User: The target is a bacterial ferredoxin: MARIIQNYEECIGCGTCAALCPKFWEMVEGEAKARPIGGKKDEETGEYELEVEESEIGCNQEAADACPVQIIQIR

The starting binder is a nanobody: QVQLQESGGGLVQAGGSLRLSCAASRSIDGIYMMNWYRQPPGMQRELVATILSSGRIYYADSVKGRFTISRDRARNTVYLQMNSLKPEDTGVYYCNAILIDLERRSAYDYWGQGTQVTVSS

Co-folded model of the target and the binder:
Amino acid sequence: MARIIQNYEECIGCGTCAALCPKFWEMVEGEAKARPIGGKKDEETGEYELEVEESEIGCNQEAADACPVQIIQIR
Amino acid sequence: QVQLQESGGGLVQAGGSLRLSCAASRSIDGIYMMNWYRQPPGMQRELVATILSSGRIYYADSVKGRFTISRDRARNTVYLQMNSLKPEDTGVYYCNAILIDLERRSAYDYWGQGTQVTVSS
């Protein structure tokens, strides 16, 4: 299993991850930020996490690499 | 600040082609991401195509294989070549530019006025 982790609080709302990887990323209406679809928010850290099979990482690597503030990690 | 001016829209029969242009008021080399959106009658805007400064390109599934985004850096212009047009492609097409200010950790978006595309059956 791979873990996709997003520092949501530091997201600047550029929309790149949603454009490159719409299967896994959506823009949050009203907050001008993105989040991983189906991810769980850790209320203590404010980060979103999504677990996927390693074979299903897909476009998440491109989204993580392209994020201008580098707040998406795949562990 | 970036000003964006779309052109190339019009009336075309189904199966036809149009090429949209989006001229930017400054060098597109410094623009992080440029997008084409469209707004069908009575509906919300939807993303059609994306080009990053790196050259990475993305298309909505509904237009993949029919539309091609490209750029001409010398003219500071982004294009949308639309082939095999269908009536459902009808709408106002908007150019959108995203600039990133890393020092302020901010993204800024700029929009053109839109150009009408009407595809008749």

How does it sit?

Model: Every structure and outcome here comes from computation, and no binding has been measured. Numbering runs sequentially along each chain, without an antibody scheme.

In the binder's CDR1, Tyr32 hydrogen-bonds to the backbone of target Ala66 and rests on target Thr16 and Pro68, while Met33 also meets Thr16. Framework Leu47 touches target Ala19. In CDR3, Ile100 lies against target Ile12 and Pro68, and Ala107 against target Cys14. Binder Arg105 forms a salt bridge and a backbone hydrogen bond with target Glu10, and contacts target Ile12 and Val69.

User: What does Leu102Tyr do in the binder's CDR3?

Model: Leu102 only grazes target Pro68 and Val69. The predicted effect is neutral, so the starting design remains the reference, the best so far. Tyrosine settles against Pro68, but this peripheral contact seems to add little.

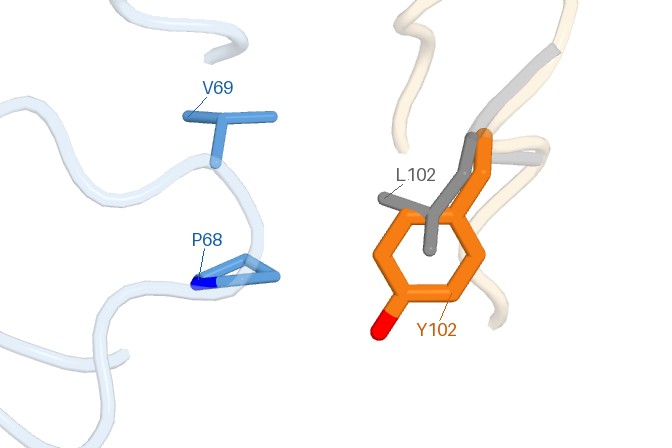
Leu102Tyr beside target Pro68 and Val69, with the old side chain gray, the new one orange and target residues blue. Dashes in these pictures mark polar contacts in a single prediction; the text counts only contacts that most of the models share.

User: And Asp109His, in the same loop?

Model: Asp109 has no stable contact with the target. The predicted effect is positive, and this mutant becomes the reference. Histidine hydrogen-bonds to the backbone of target Gly13 and leans on target Cys14. It probably helps by offering a ring and a hydrogen-bond donor, both of which aspartate lacks.

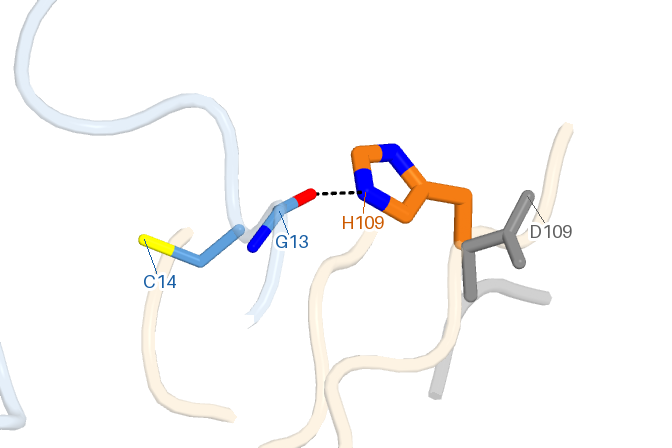
Asp109His with target Gly13 and Cys14.

User: What about Arg105Lys?

Model: In the reference, Arg105 holds target Glu10 by both side chain and backbone, and touches target Val69. Here the predicted effect is negative. Lysine keeps the salt bridge but loses the backbone bond and the Val69 contact, suggesting that charge alone is not enough.

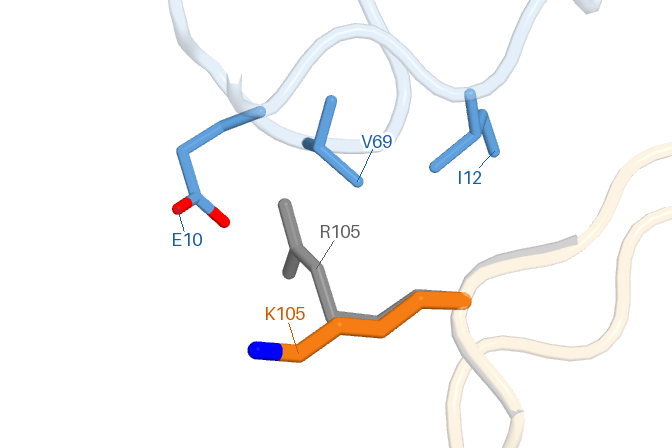
Arg105Lys with target Glu10, Ile12 and Val69.

User: How does Leu52Ala in CDR2 fare?

Model: Leu52 just brushes target Thr16 and Ala66. The substitution has a large negative predicted effect. Alanine makes no lasting contact, and the surroundings shift: binder Arg56 loses its salt bridge to target Glu62, and binder Ile98 leaves target Cys14, though new contacts appear in CDR3. Leucine's bulk may support the interface more than its light touch implies.

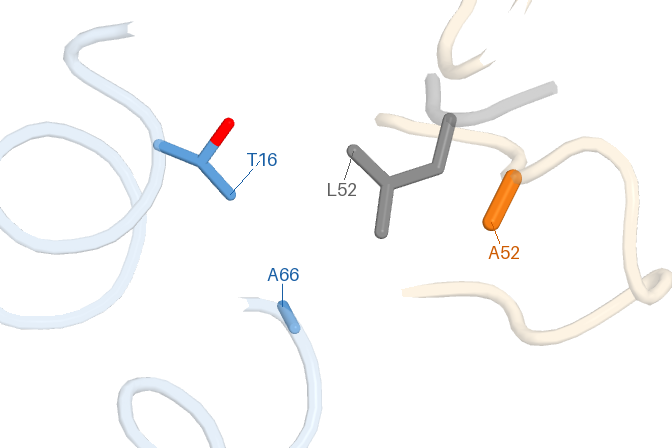
Leu52Ala with target Thr16 and Ala66.

User: Suppose Ile100Leu and Arg105Tyr come together?

Model: Ile100 sits on target Ile12 and Pro68, while Arg105 engages target Glu10 and Val69. For the pair, the predicted effect is strongly negative. Leu100 keeps only Pro68, and Tyr105 meets Ile12 but gives up Glu10 and Val69. Binder His109 also slips off target Cys14, and binder Tyr58 off target Glu62. Losing Glu10 is a plausible cause, but the substitutions cannot be judged separately.

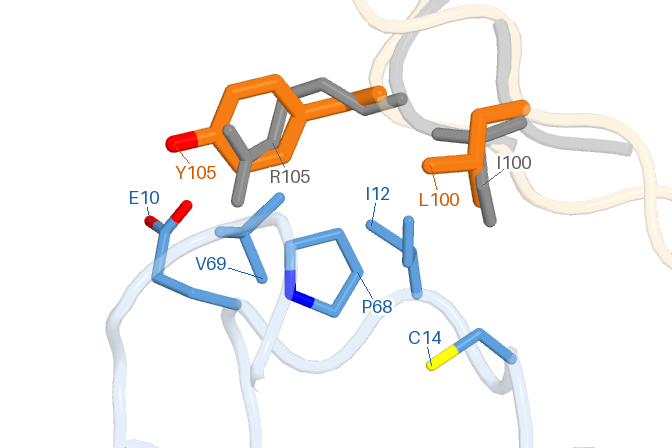
Ile100Leu and Arg105Tyr with target Glu10, Ile12, Cys14, Pro68 and Val69.

User: What happens with Ile98Leu?

Model: Ile98, in CDR3, lies against target Cys14. The predicted effect is positive, making this the new reference. Leucine keeps that contact while others rearrange: binder Leu47 reaches target Leu20, Arg56 moves its salt bridge from target Glu62 to Asp65, Arg105 trades target Val69 for Ile12, and Tyr32 leaves target Thr16. Branching farther from the backbone may let the nanobody seat better.

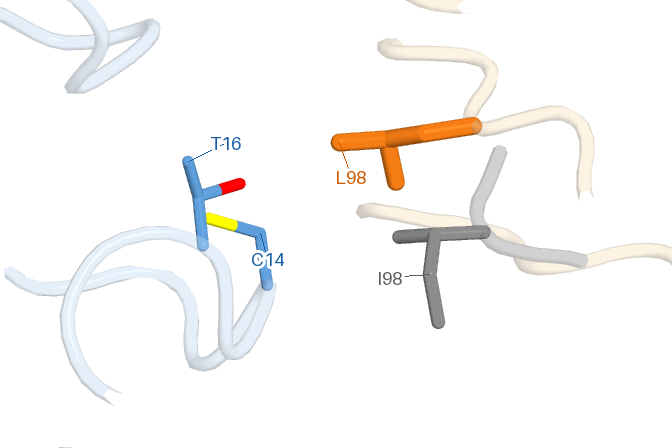
Ile98Leu with target Cys14 and Thr16.

User: And Tyr58Phe combined with Arg105Trp?

Model: Tyr58, in CDR2, covers target Leu20, Glu62 and Ala66, and Arg105 now engages target Glu10 and Ile12. Together they have a positive predicted effect, and both are carried forward. Phe58 keeps the same partners without a hydroxyl. Trp105 gives up the salt bridge but retains the Glu10 backbone bond and spreads over Glu10, Ile12 and Val69, while binder Ile100 lets go of Ile12. A broad ring that can donate a hydrogen bond plausibly suits this patch, though neither substitution can take the credit alone.

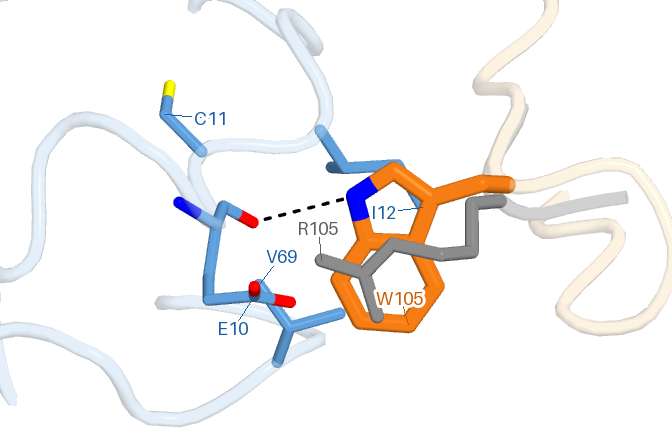
Arg105Trp with target Glu10, Cys11, Ile12 and Val69.

User: What of Met33Lys with His109Asn?

Model: Met33 touches target Thr16, and His109 now bonds to the backbone of target Cys14. The predicted effect is negative, and by a wide margin. The mutant has no reliable docked arrangement, so there are no new contacts to interpret. Burying a lysine or losing the histidine ring could each be responsible.

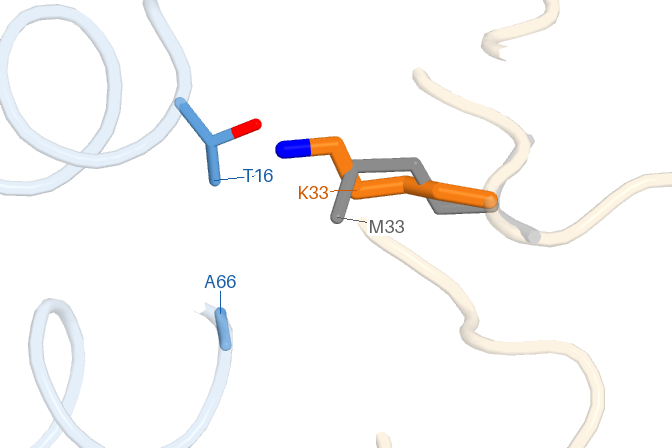
Met33Lys near target Thr16 and Ala66, with the mutant overlaid on the reference's pose.

User: Does Ser106Arg change anything?

Model: Ser106, in CDR3, skims target Ile12. The prediction is essentially unchanged, and the reference keeps serine. Arginine makes equally faint contact, so this side chain probably points mostly toward solvent.

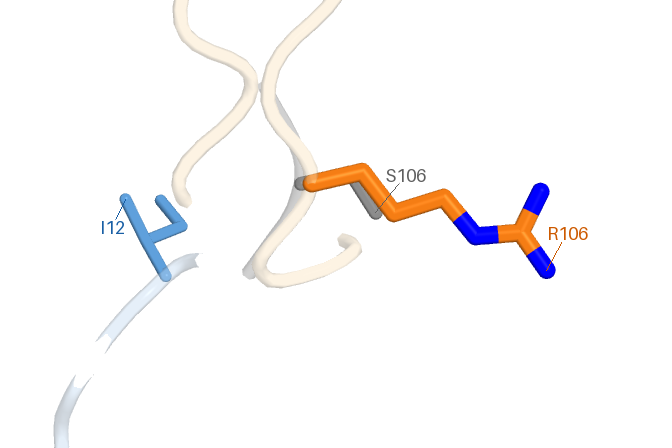
Ser106Arg with target Ile12.

User: How about Tyr32Pro in CDR1?

Model: Tyr32 bonds to the backbone of target Ala66 and rests on target Pro68. A large negative effect is predicted. Proline keeps neither interaction, although binder Ile100 regains target Ile12. It is presumably too short to span the gap, and may also distort the loop.

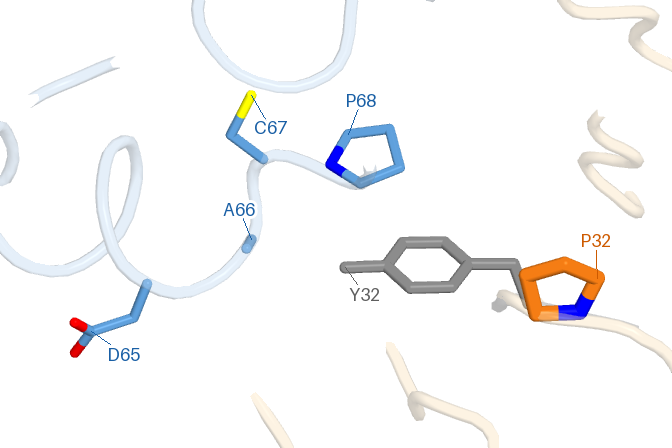
Tyr32Pro with target Asp65, Ala66, Cys67 and Pro68.

User: And Tyr32Lys?

Model: From the same tyrosine contacts with target Ala66 and Pro68, the predicted effect is again sharply negative. Lysine reaches Pro68 but makes no bond to Ala66, and new contacts from binder Ile100 and Ala107 to target Ile12 do not compensate. A flexible chain seems a poor stand-in for a rigid ring with a well-placed donor.

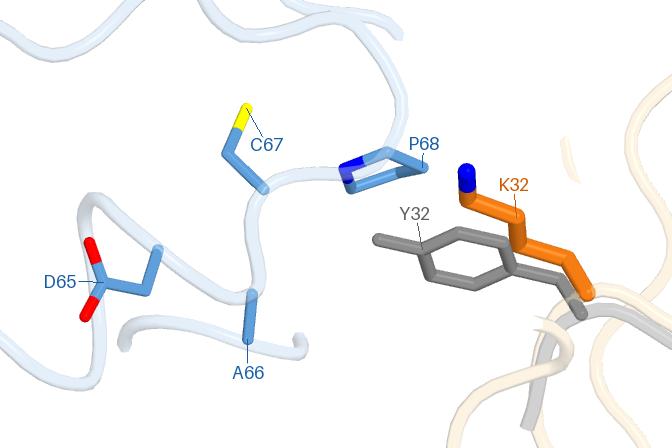
Tyr32Lys with target Asp65, Ala66, Cys67 and Pro68.

User: What if Tyr32Trp is paired with Leu52Phe?

Model: Both old residues meet target Ala66, Tyr32 by its hydrogen bond and Leu52 only lightly, and Tyr32 also covers target Pro68. This mutant's predicted effect is negative. Trp32 stays on Pro68 without the bond, and Phe52 presses on Ala66 while binder Phe58 loses it. The missing bond or crowding between rings may be the cost, but the pair does not show which.

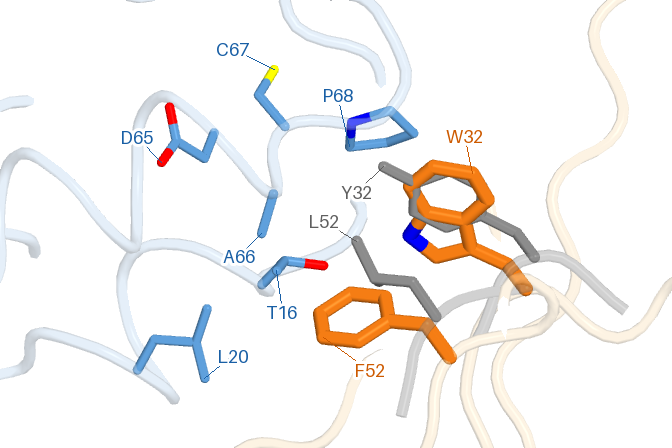
Tyr32Trp and Leu52Phe with target Thr16, Leu20, Asp65, Ala66, Cys67 and Pro68.

User: What does Tyr32His give?

Model: Against tyrosine's hold on target Ala66 and Pro68, the predicted effect is negative, though milder than with proline or lysine. Histidine keeps Pro68 and bonds to target Thr16 instead of Ala66. Among other shifts, binder Tyr37 and Leu47 lose target Ala19 and Leu20, respectively. The smaller polar ring appears to do only part of tyrosine's job.

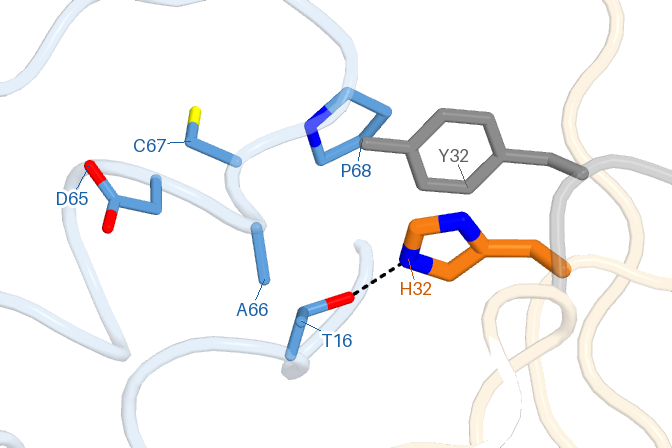
Tyr32His with target Thr16, Asp65, Ala66, Cys67 and Pro68.

User: Back in CDR3, what about Leu98Glu?

Model: Leu98 rests against target Cys14. The effect is predicted to be strongly negative. Glutamate exchanges that contact for a hydrogen bond to target Thr16, which probably cannot repay the cost of pulling a charge out of water.

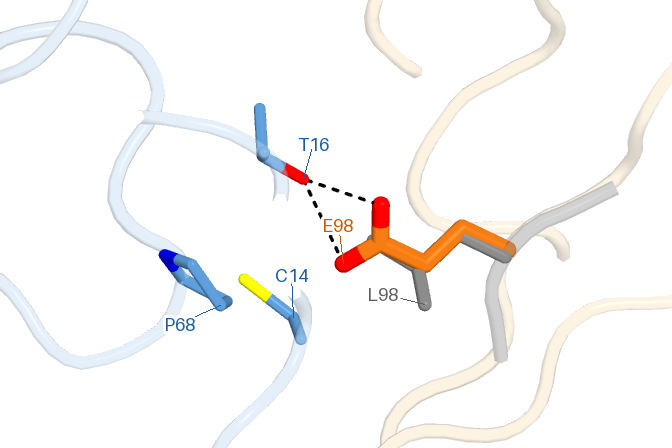
Leu98Glu with target Cys14, Thr16 and Pro68.

User: And the opposite charge, Leu98Arg?

Model: This too replaces leucine's nonpolar contact with target Cys14, and the predicted effect is heavily negative. Arginine bonds to the backbone of target Cys14 and Gly15. Some other contacts form, but binder Tyr37, Arg56 and Phe58 lose their packing on target Ala19, Asp65 and Ala66, respectively. The site apparently accommodates neither charge.

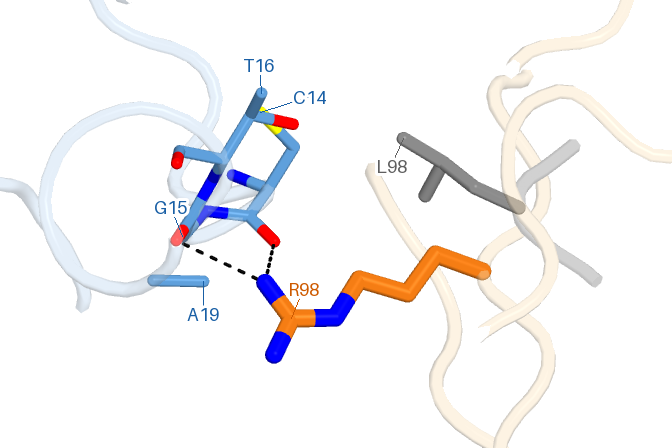
Leu98Arg with target Cys14, Gly15, Thr16 and Ala19.

User: How does the uncharged Leu98Asn compare?

Model: Asparagine is close in shape to the leucine lying on target Cys14. Its predicted effect is negative and large. It bonds to target Thr16 and leaves Cys14, while binder Tyr37 loses target Ala19. Taken with the charged mutants, this suggests that the position needs nonpolar packing more than hydrogen bonds.

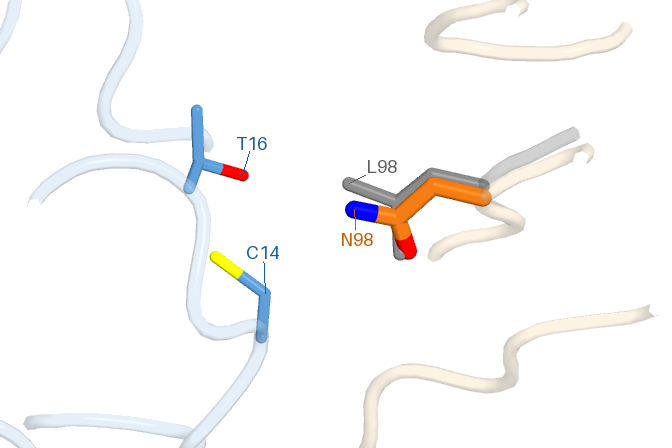
Leu98Asn with target Cys14 and Thr16.

User: What comes of Tyr32Leu?

Model: Tyr32 supplies the bond to target Ala66 and the ring against target Pro68. With leucine, the predicted effect is markedly negative. The Pro68 contact survives, but leucine's side chain cannot hydrogen-bond. Every replacement tried here loses the Ala66 bond, which points to that bond as important, with a ring perhaps softening its loss.

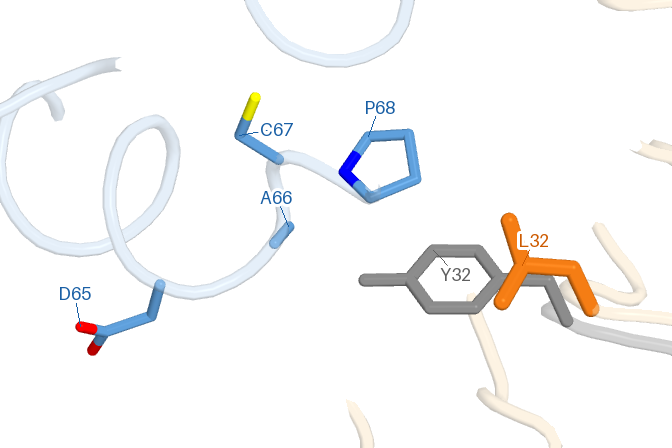
Tyr32Leu with target Asp65, Ala66, Cys67 and Pro68.

User: And Ile100Phe?

Model: In the reference, Ile100 touches target Pro68. The mutant shows a large negative predicted effect. Phenylalanine keeps Pro68 and adds target Ile12, so the contacts do not explain the result. The ring may simply fit this space less well.

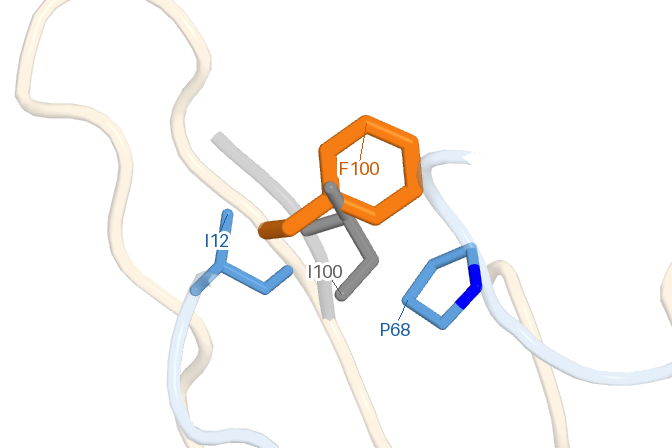
Ile100Phe with target Ile12 and Pro68.

User: What does Met33Ala do?

Model: Met33 lies against target Thr16. The predicted effect is positive, and the mutant becomes the reference. Alanine has no persistent target contact, so no new interaction accounts for the gain. Removing a long, flexible side chain may relieve crowding.

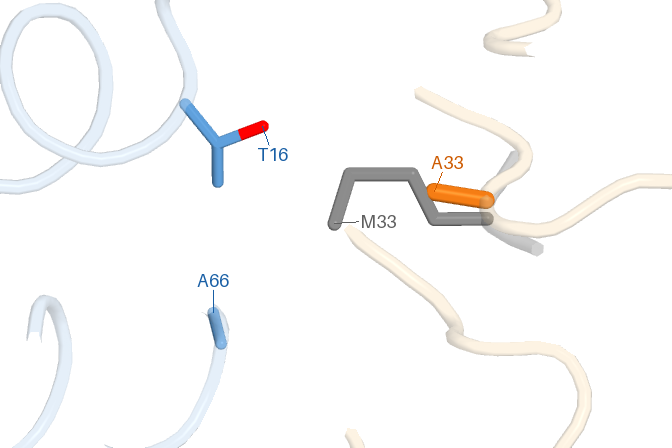
Met33Ala with target Thr16 and Ala66.

User: Which design is best overall?

Model: It carries Met33Ala, Tyr58Phe, Ile98Leu, Arg105Trp and Asp109His. It is predicted to be far better than the start, with a confidently modelled interface.

Its sequence is: QVQLQESGGGLVQAGGSLRLSCAASRSIDGIYAMNWYRQPPGMQRELVATILSSGRIFYADSVKGRFTISRDRARNTVYLQMNSLKPEDTGVYYCNALLIDLERWSAYHYWGQGTQVTVSS

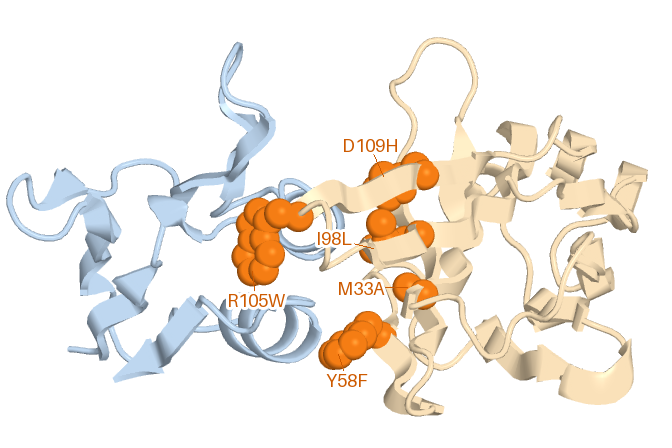
The whole final complex, with the target pale blue, the binder pale orange and side chains that differ from the start as orange spheres.

User: So what does this target want from a binder?

Model: The predictions favor close nonpolar packing on the target's loops, together with hydrogen bonds to their backbone. On the binder, that means tyrosine at 32 for target Ala66 and Pro68, leucine at 98 and histidine at 109 for target Cys14, and isoleucine at 100 for Pro68. At 105 they favor a broad donor that reaches the backbone of target Glu10, with tryptophan, tested alongside Phe58, also covering target Ile12 and Val69.

Against the target's helices, binder Tyr37, Leu47, Leu52 and Phe58 cover Ala19, Leu20 and Ala66, while binder Arg56 and Lys64 pair with target Asp65 and Glu62. Of these, only positions 52 and 58 are varied. Alanine is favored over methionine at 33, and the substitutions at 102 and 106 make little difference.

The predictions argue against replacing Tyr32, putting polar or charged residues at 98, shrinking Leu52, placing phenylalanine at 100, or relying on charge alone at 105.